The target was the ferrous iron transporter FeoA-like domain-containing protein from an unclassified Sulfurovum, possibly just one domain of it: MSIVDMNIGEKAKVVDIHAQKDLKLRLQSLGLTRGADIEVRGFAIGKQNVELLVDDTLVGLRQTEMKLIEVQKVER

The starting binder was an antibody Fv: VH: QVQLQESGAEVMKPGASVKISCKATGYTFTDYYMEWMKQRPGGGLEYIGEIYLSTGETYYNEKFKGKATFTADTSSNTAYMQLSSLTSEDSAVYYCARRSGGKNYWGQGTTLTVSS VL: DIELTQSPATLSVTPGDSVSLSCRASQSVENDLHWYQQKSHEPPRLLIKYANELQSGIPSRFSGSGSGTDFTLSINSVETEDFGMYFCGQSLDLPRTFGGGTKLEIK

This is the structural model for those sequences.
């Protein structure tokens, strides 16, 4: 699944980024590396933007970026 | 038991179009990306592109833009690839594959033969 | 596109031999390099992901090493079921690309 399919408060691990190298490396520099822990802290209206907790850092992404980031949800 | 079942072999004339199906069982279809690959005689693998089955968003290798079109029917858990304007260069085995989610599953392959 | 060059094209060995297969990338793929086995009339099977992560169900005689541009698949004591084609594939960049393959055949 990708970040765009998550709900507020859900946690996941990053699996892959489905982007060309330059964008992929830029997203990874924000801490979105394979195996990284993330939590959805909030969505803007229509999920146009997301606020993510990446480890202990808040990161803002646009919907176009959310759709590129494949995750595996963490079961409770 | 994840399984990807592709449609059967096709023999087509140049200029025609063909639609190859890939039916998924054993997992939640919309949770994953589906990739498509081409393998010509001689063994070389080419990545055609992928579709995210939750949103229908696609990526196409530039070599296959205008050649390949991905669609899906979520009610039947089936992904499709249409190849248009067929030429002899399109003769190959075509695979659907699911690599996302830490696993790697391939369909059995669909052999396409394009001949005059 | 990132080009992957595999060598040798063909490797003829006797069961029990140990072998190494090479994959070289035209630019760094970091660790995003995967190894596949393909037997006649079958789809490829993933052996190793991310350079060195052996997949469940793959015999421990298979191992992978390397990073950046130079990668190696090693098979310790080749068994008769190991003969076939071996491909490397990269997933750092889109489009994904594959090497031309190495044929492992009985001598």
């Amino acid at each position: 699944m990708s970040i765009v399919d998550m709900n507020i408060g859900e946690k996941a691990k990053v699996v892959d980024i489905h982007a060309q190298k330059d964008l992929k490396l830029r997203l990874q520099s924000l801490g979105l590396t394979r195996g990284a822990d993330i939590e959805v802290r909030g969505f803007a209206i229509g999920k146009q933007n997301v606020e993510l907790l990446v480890d202990d850092t808040l990161v803002g992404l646009r919907q176009t970026e959310m759709k590129l980031i494949e995750v595996q949800k963490v079961e409770r | 038991q994840v399984q990807l079942q592709e449609s059967g072999a096709e023999v087509m004339k140049p200029g025609a179009s063909v639609k190859i199906s890939c039916k998924a069982t054993g997992y939640t279809f919309t949770d994953y990306y589906m990739e498509w690959m081409k393998q010509r005689p001689g063994g070389g693998l080419e990545y055609i592109g992928e579709i995210y089955l939750s949103t229908g968003e696609t990526y196409y290798n530039e070599k296959f833009k205008g050649k390949a079109t991905f669609t899906a029917d979520t009610s039947s858990n089936t992904a499709y690839m249409q190849l248009s304007s067929l030429t002899s260069e399109d003769s190959a085995v075509y695979y659907c594959a699911r690599r996302s989610g830490g696993k790697n599953y391939w369909g059995q392959g669909t052999t396409l033969t394009v001949s005059s | 596109d990132i080009e992957l060059t595999q060598s040798p094209a063909t490797l003829s060995v006797t069961p029990g031999d140990s072998v190494s297969l090479s994959c070289r990338a035209s630019q760094s793929v970091e660790n995003d390099l995967h190894w596949y086995q393909q037997k006649s009339h079958e789809p490829p099977r993933l052996l190793i992901k991310y350079a060195n992560e052996l997949q469940s169900g793959i015999p421990s005689r298979f191992s992978g090493s390397g990073s950046g541009t130079d990668f190696t698949l090693s098979i310790n004591s080749v068994e008769t079921e190991d003969f076939g084609m071996y491909f490397c594939g990269q997933s750092l960049d889109l489009p994904r690309t594959f090497g031309g393959g190495t044929k492992l055949e009985i001598k």

The site spanned the target's N-terminus, the stretch from Asp16 into the helix bearing Lys21 and Lys24, the loop residue Arg34, and the segment from Lys67 to Glu70. The heavy chain met the N-terminus, Asp16, His18, Lys67 and Glu70, while the light chain covered His18 to Lys21, Lys24 and Arg34. Below, binder residues are labelled heavy or light and numbered sequentially along each chain; unlabelled residues belong to the target. All structures and binding outcomes came from computation, and none was measured.

The first mutant, heavy Glu57→Asp/light Glu30→Gln, increased predicted affinity and became the current lead. The shorter acid in CDR-H2 kept its packing and salt bridge with Lys67. Light Gln30 shed a negative charge but still only grazed Leu25 and Gln28, and light Leu92 gained a backbone hydrogen bond to Lys24. Neither change could be credited alone.

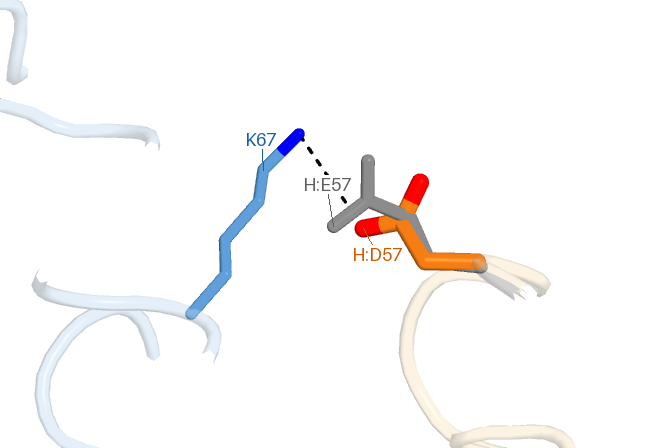
Heavy Glu57→Asp beside Lys67, with the old side chain in gray, the new one in orange and the target in blue. Each close-up shows one of several predicted models, with close polar atoms joined by dashes; the description keeps to bonds found in a majority of the models.

With light Tyr50→Leu/Leu92→Val, predicted affinity fell sharply. Light Leu50 still lay against Arg34, but light Val92, in CDR-L3, lost the packing on Lys21 and Lys24, probably because valine was too short to reach their aliphatic stems. Asp16 also traded its salt bridge with heavy Arg99 for one with light Arg96, which sat close to the like-charged Lys24.

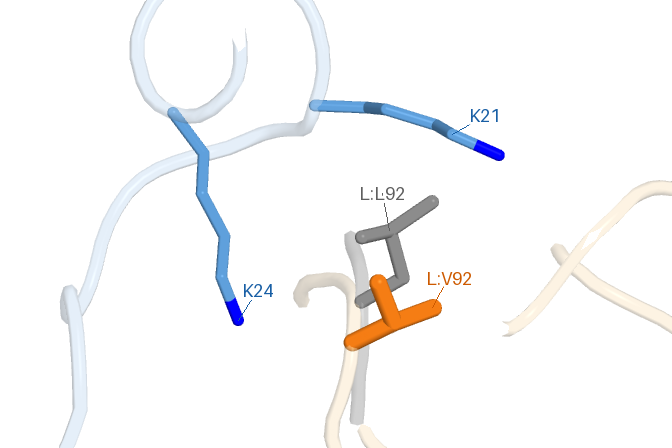
Light Leu92→Val with Lys21 and Lys24.

Light Asp32→Tyr/Leu94→Phe was predicted to be strongly deleterious, and the complex could not be modelled with confidence. In the current lead, light Asp32 formed a salt bridge with Lys24, and light Leu94 rested on His18, Ala19 and Gln20. Replacing the acid with a bulky neutral ring was a plausible cause, though no new contacts could be read.

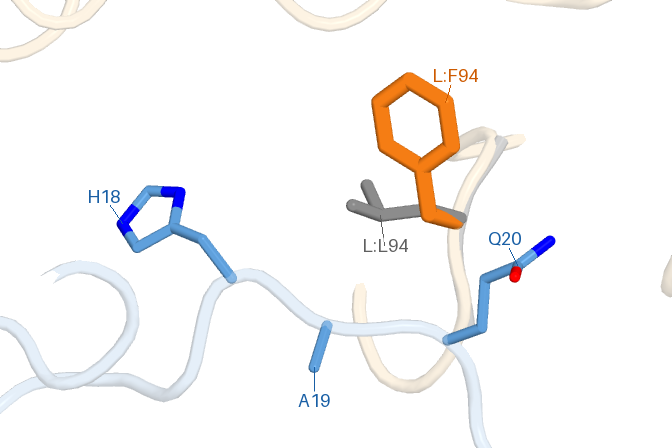
Light Leu94→Phe, laid onto the earlier design's pose, with His18, Ala19 and Gln20.

Heavy Thr55→Leu/light Leu94→His was predicted to be neutral, and the current lead stayed. Heavy position 55 went from brushing Val4 to packing on Lys67. Light His94 covered the same three loop residues as leucine and added a main-chain hydrogen bond with Ala19. The loop apparently accepted a polar ring, but the extra contacts brought no net benefit.

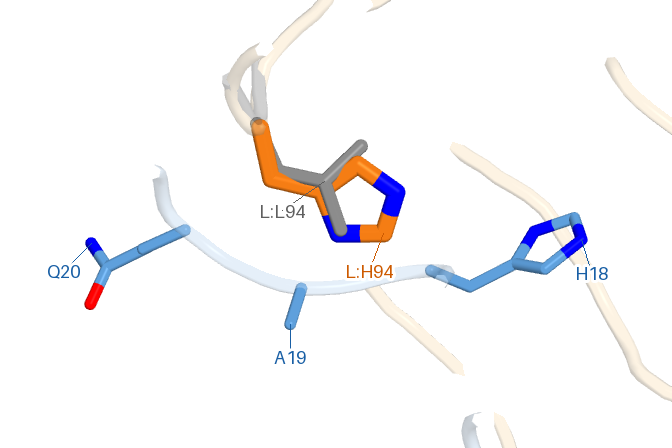
Light Leu94→His against His18, Ala19 and Gln20.

Predicted affinity decreased with heavy Thr55→Ser/light Gln30→Asp. Heavy Ser55 lost the faint contact with Val4, and light Asp30 grazed Leu25 but no longer Gln28. Such marginal contacts explained little, although both this result and the earlier removal of glutamate fitted a preference for no acid at light position 30.

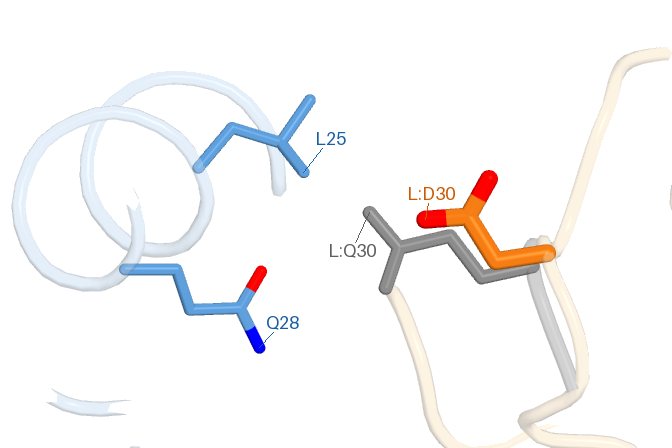
Light Gln30→Asp near Leu25 and Gln28.

Light Ser28→Asp/Asp32→Trp was predicted to be very harmful and yielded no reliable model of the complex. Light Ser28 had bonded to Lys21 through its backbone, whereas light Asp32 had used its charge to pair with Lys24. A second aromatic at light position 32 giving the same result suggested that the small acid mattered, though neither was tried alone.

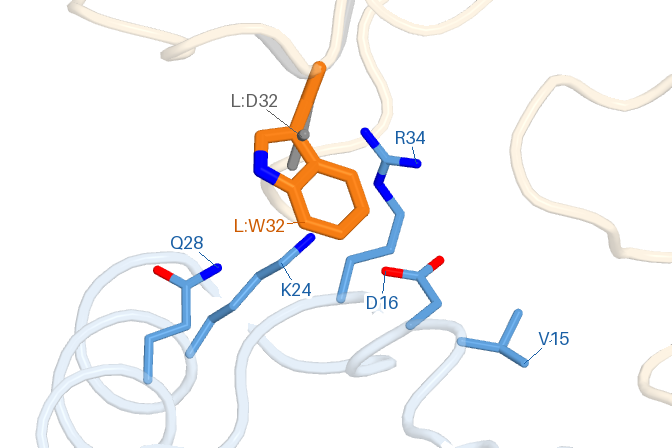
Light Asp32→Trp, laid onto the earlier design's pose, among Asp16, Lys24 and Arg34.

Predicted affinity rose with light Leu92→Phe/Leu94→Phe, and both changes were carried forward. Light Phe92 kept leucine's contacts with Lys21 and Lys24 and also reached Leu25, plausibly burying more of the helix. Light Phe94 packed only on Gln20. Elsewhere, heavy Tyr59 settled onto Leu68, and light Ser28 lost its bond to Lys21. Since phenylalanine was tolerated at light position 94 here, light Tyr32 became the likelier cause of the earlier drop.

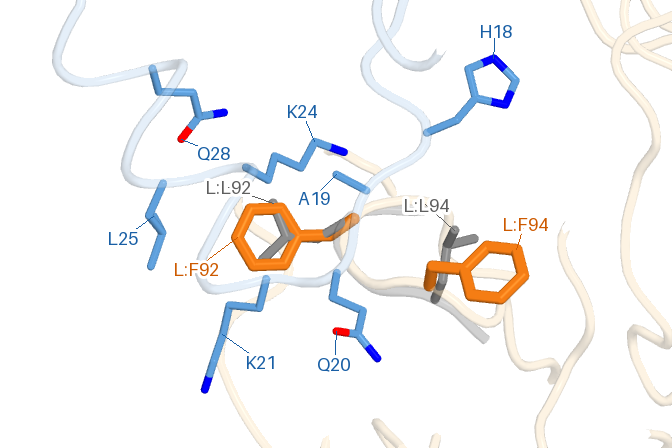
Light Leu92→Phe/Leu94→Phe along the target from His18 to Gln28.

Heavy Tyr33→Phe/Arg99→Leu was predicted to be harmless, but it did not displace the current lead. Heavy Phe33, in CDR-H1, still packed on His18 and Glu70, losing only the hydrogen bond to the Lys67 backbone. Heavy Leu99, in CDR-H3, gave up the salt bridge with Asp16, and Arg34 switched partners from light Glu53 to light Asp32. Either the lost bonds were worth little or other effects offset them.

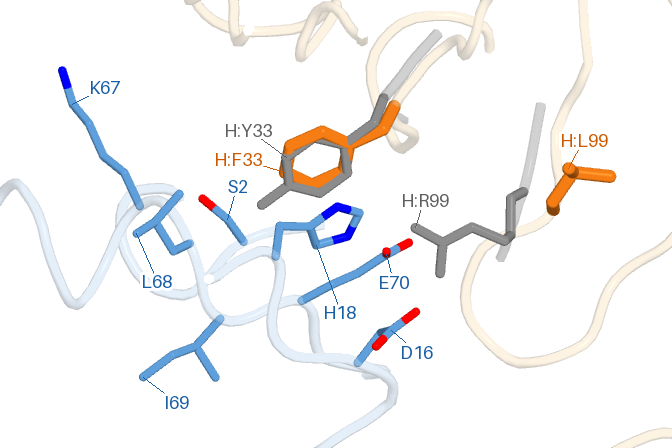
Heavy Tyr33→Phe/Arg99→Leu with Asp16, His18, Lys67 and Glu70.

Heavy Tyr59→Val/Gly101→Asn caused a large fall in predicted affinity. Heavy Val59 no longer reached Leu68. Heavy Asn101 packed on Val15, which glycine had only skimmed, but that did not compensate. The missing ring may have been responsible, or CDR-H3 may have needed glycine's backbone freedom.

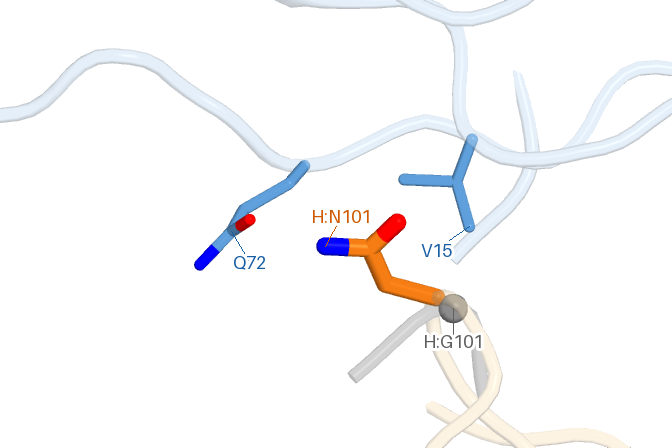
Heavy Gly101→Asn near Val15 and Gln72.

For light Asn31→His/Glu53→Arg, predicted affinity decreased steeply. Light position 31 stayed at the fringe of Arg34, but in CDR-L2 a salt bridge to that arginine became a meeting of two positive charges, the likeliest source of harm. Light Asp32 paired with Arg34 instead, while heavy Tyr59 left Leu68 and heavy Arg99 left Asp16.

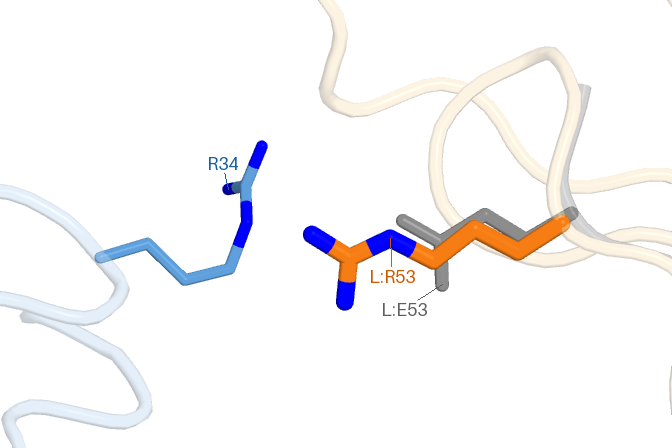
Light Glu53→Arg beside Arg34.

Heavy Tyr52→His/light Gln27→His was predicted to be deleterious. Heavy Tyr52 had packed on Met1, Ser2 and Asp5 and hydrogen-bonded to the latter two, whereas the smaller histidine kept only a bond to Asp5. Light His27 lost the hydrogen bond to Lys21, so both chains gave up contacts.

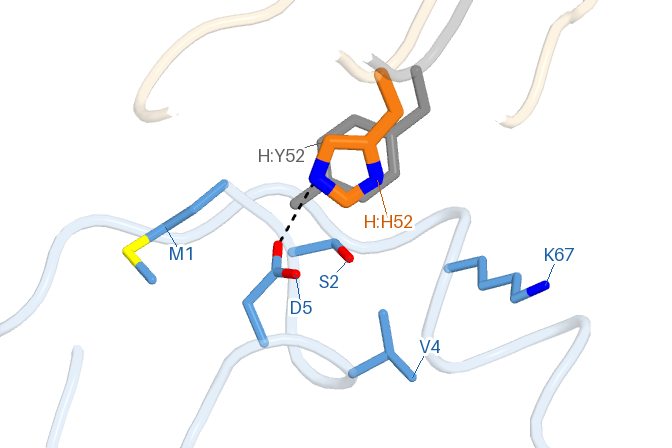
Heavy Tyr52→His with Met1, Ser2 and Asp5.

Heavy Tyr33→Phe/Leu53→Thr was predicted to be beneficial and became the current lead. As before, heavy Phe33 kept the packing on His18 and Glu70 without bonding to Lys67, so the hydroxyl appeared dispensable. Heavy position 53 made no lasting target contact with either side chain. The contacts did not explain the gain, which may have come from an indirect effect on CDR-H2.

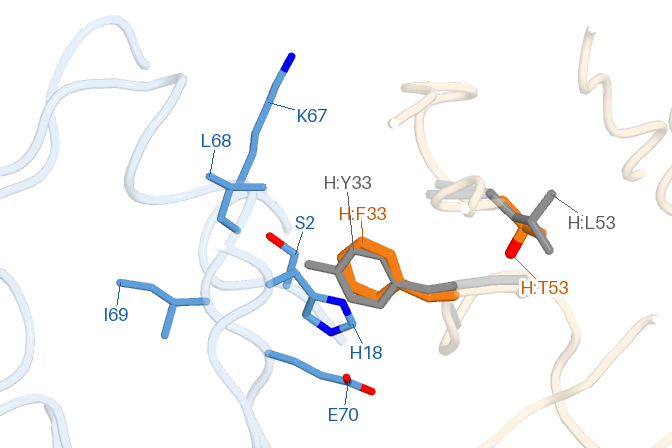
Heavy Tyr33→Phe/Leu53→Thr with His18, Lys67 and Glu70.

Predicted affinity fell a long way with heavy Tyr52→Asn/light Asp93→Tyr. Heavy Asn52 hydrogen-bonded to Ser2 and Asp5 but lacked the ring's packing, suggesting, as histidine had, that polar bonds alone were insufficient. Light Tyr93 packed on Lys21 and Lys24 but lost aspartate's contact with Gln20 and its bond to the Lys21 backbone. Light Phe92 also came off Lys21.

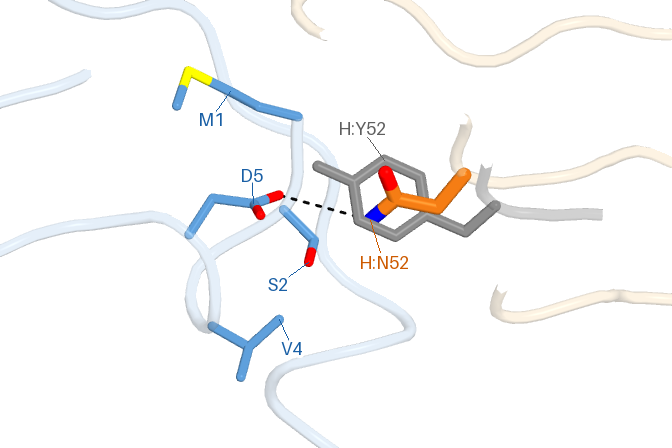
Heavy Tyr52→Asn with Met1, Ser2, Val4 and Asp5.

Heavy Thr55→Lys/Tyr59→Arg was predicted to be highly deleterious. Heavy Lys55 turned slight contacts into packing on Val4 and a salt bridge with Asp5. Heavy Arg59 kept the packing on Leu68 and added a bond to the His18 backbone. These contacts did not account for the loss; perhaps two flexible cations were costly to bury near Lys67.

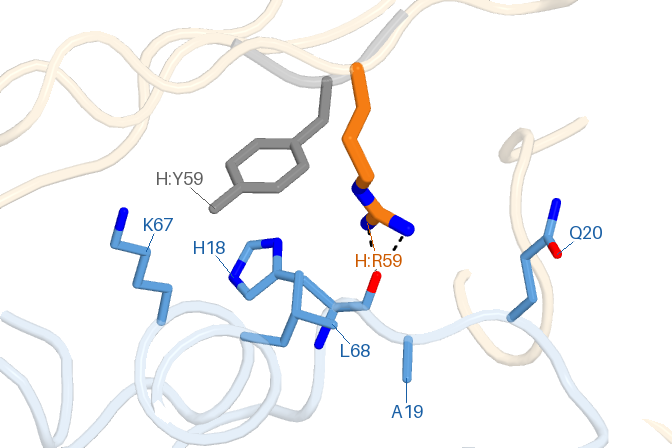
Heavy Tyr59→Arg with His18, Lys67 and Leu68.

Heavy Asp31→Ile/Phe33→Leu greatly decreased predicted affinity. Heavy Ile31 packed on Met1 in place of a main-chain hydrogen bond, and heavy Leu33 touched His18 but not Glu70. Heavy Glu50 also lost its hold on His18, and heavy Tyr52 its packing on Met1. A flat ring at heavy position 33 may have helped seat this whole group.

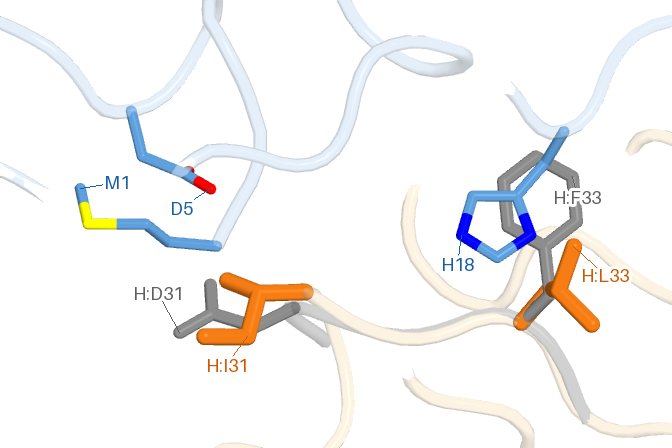
Heavy Phe33→Leu/Asp31→Ile with Met1, Asp5 and His18, the old binder laid onto the new pose.

Heavy Tyr32→Leu/Tyr59→Thr was predicted to be harmful. Heavy Leu32 packed on Glu70, which tyrosine had only brushed, while heavy Thr59, like valine, missed Leu68. Heavy Phe33 shifted from Glu70 to Leu68, heavy Glu50 lost its bond to His18, and heavy Asp31 approached the like-charged Asp5. Every replacement of heavy Tyr59 had accompanied a decrease, though always with a second change.

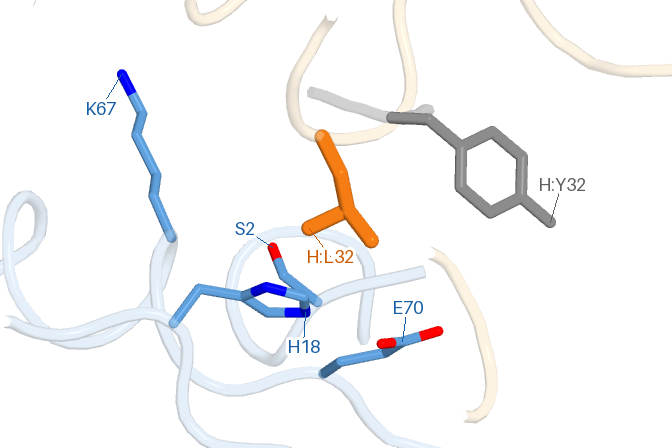
Heavy Tyr32→Leu near His18 and Glu70, the old binder laid onto the new pose.

The best design overall combined heavy Tyr33→Phe/Leu53→Thr/Glu57→Asp with light Glu30→Gln/Leu92→Phe/Leu94→Phe. Its predicted affinity was far above that of the start, and its interface was modelled confidently, with light Gln30 now hydrogen-bonded to Gln28.

Its sequence was: VH: QVQLQESGAEVMKPGASVKISCKATGYTFTDYFMEWMKQRPGGGLEYIGEIYTSTGDTYYNEKFKGKATFTADTSSNTAYMQLSSLTSEDSAVYYCARRSGGKNYWGQGTTLTVSS VL: DIELTQSPATLSVTPGDSVSLSCRASQSVQNDLHWYQQKSHEPPRLLIKYANELQSGIPSRFSGSGSGTDFTLSINSVETEDFGMYFCGQSFDFPRTFGGGTKLEIK

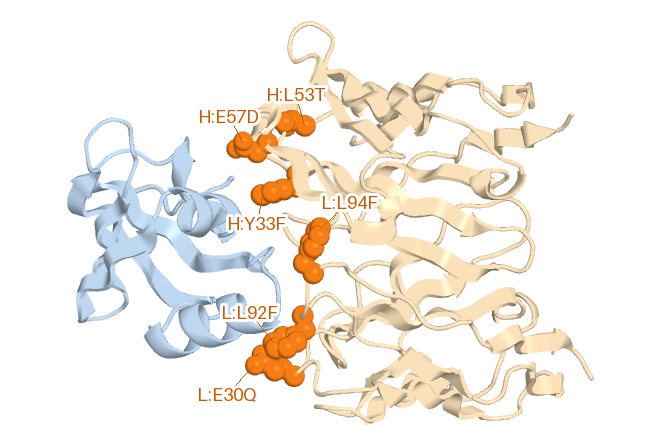
The whole final complex, with the target in pale blue, the binder in pale orange and the side chains that differ from the start as orange spheres.

Because changes came in pairs, the lessons for single positions remained inferences. The predictions favored aromatic rings at the main packing sites: heavy Phe33 on His18 and Glu70, heavy Tyr52 on the N-terminus, heavy Tyr59 on Leu68, and light Phe92 on Lys21, Lys24 and Leu25. Around them, the best design set acids against basic residues, with light Asp32 at Lys24, light Glu53 at Arg34 and heavy Asp57 at Lys67, while heavy Glu50 held His18 and light Asp93 bonded to the Lys21 backbone. Light position 94 accepted leucine, histidine or phenylalanine, and light position 30 did best with neutral glutamine.

The predictions disfavored shrinking those rings, placing an aromatic at light position 32, facing Arg34 with a positive charge, and putting cations at both heavy positions 55 and 59. Extra contacts alone did not raise predicted affinity; the favored designs kept broad packing together with complementary charges.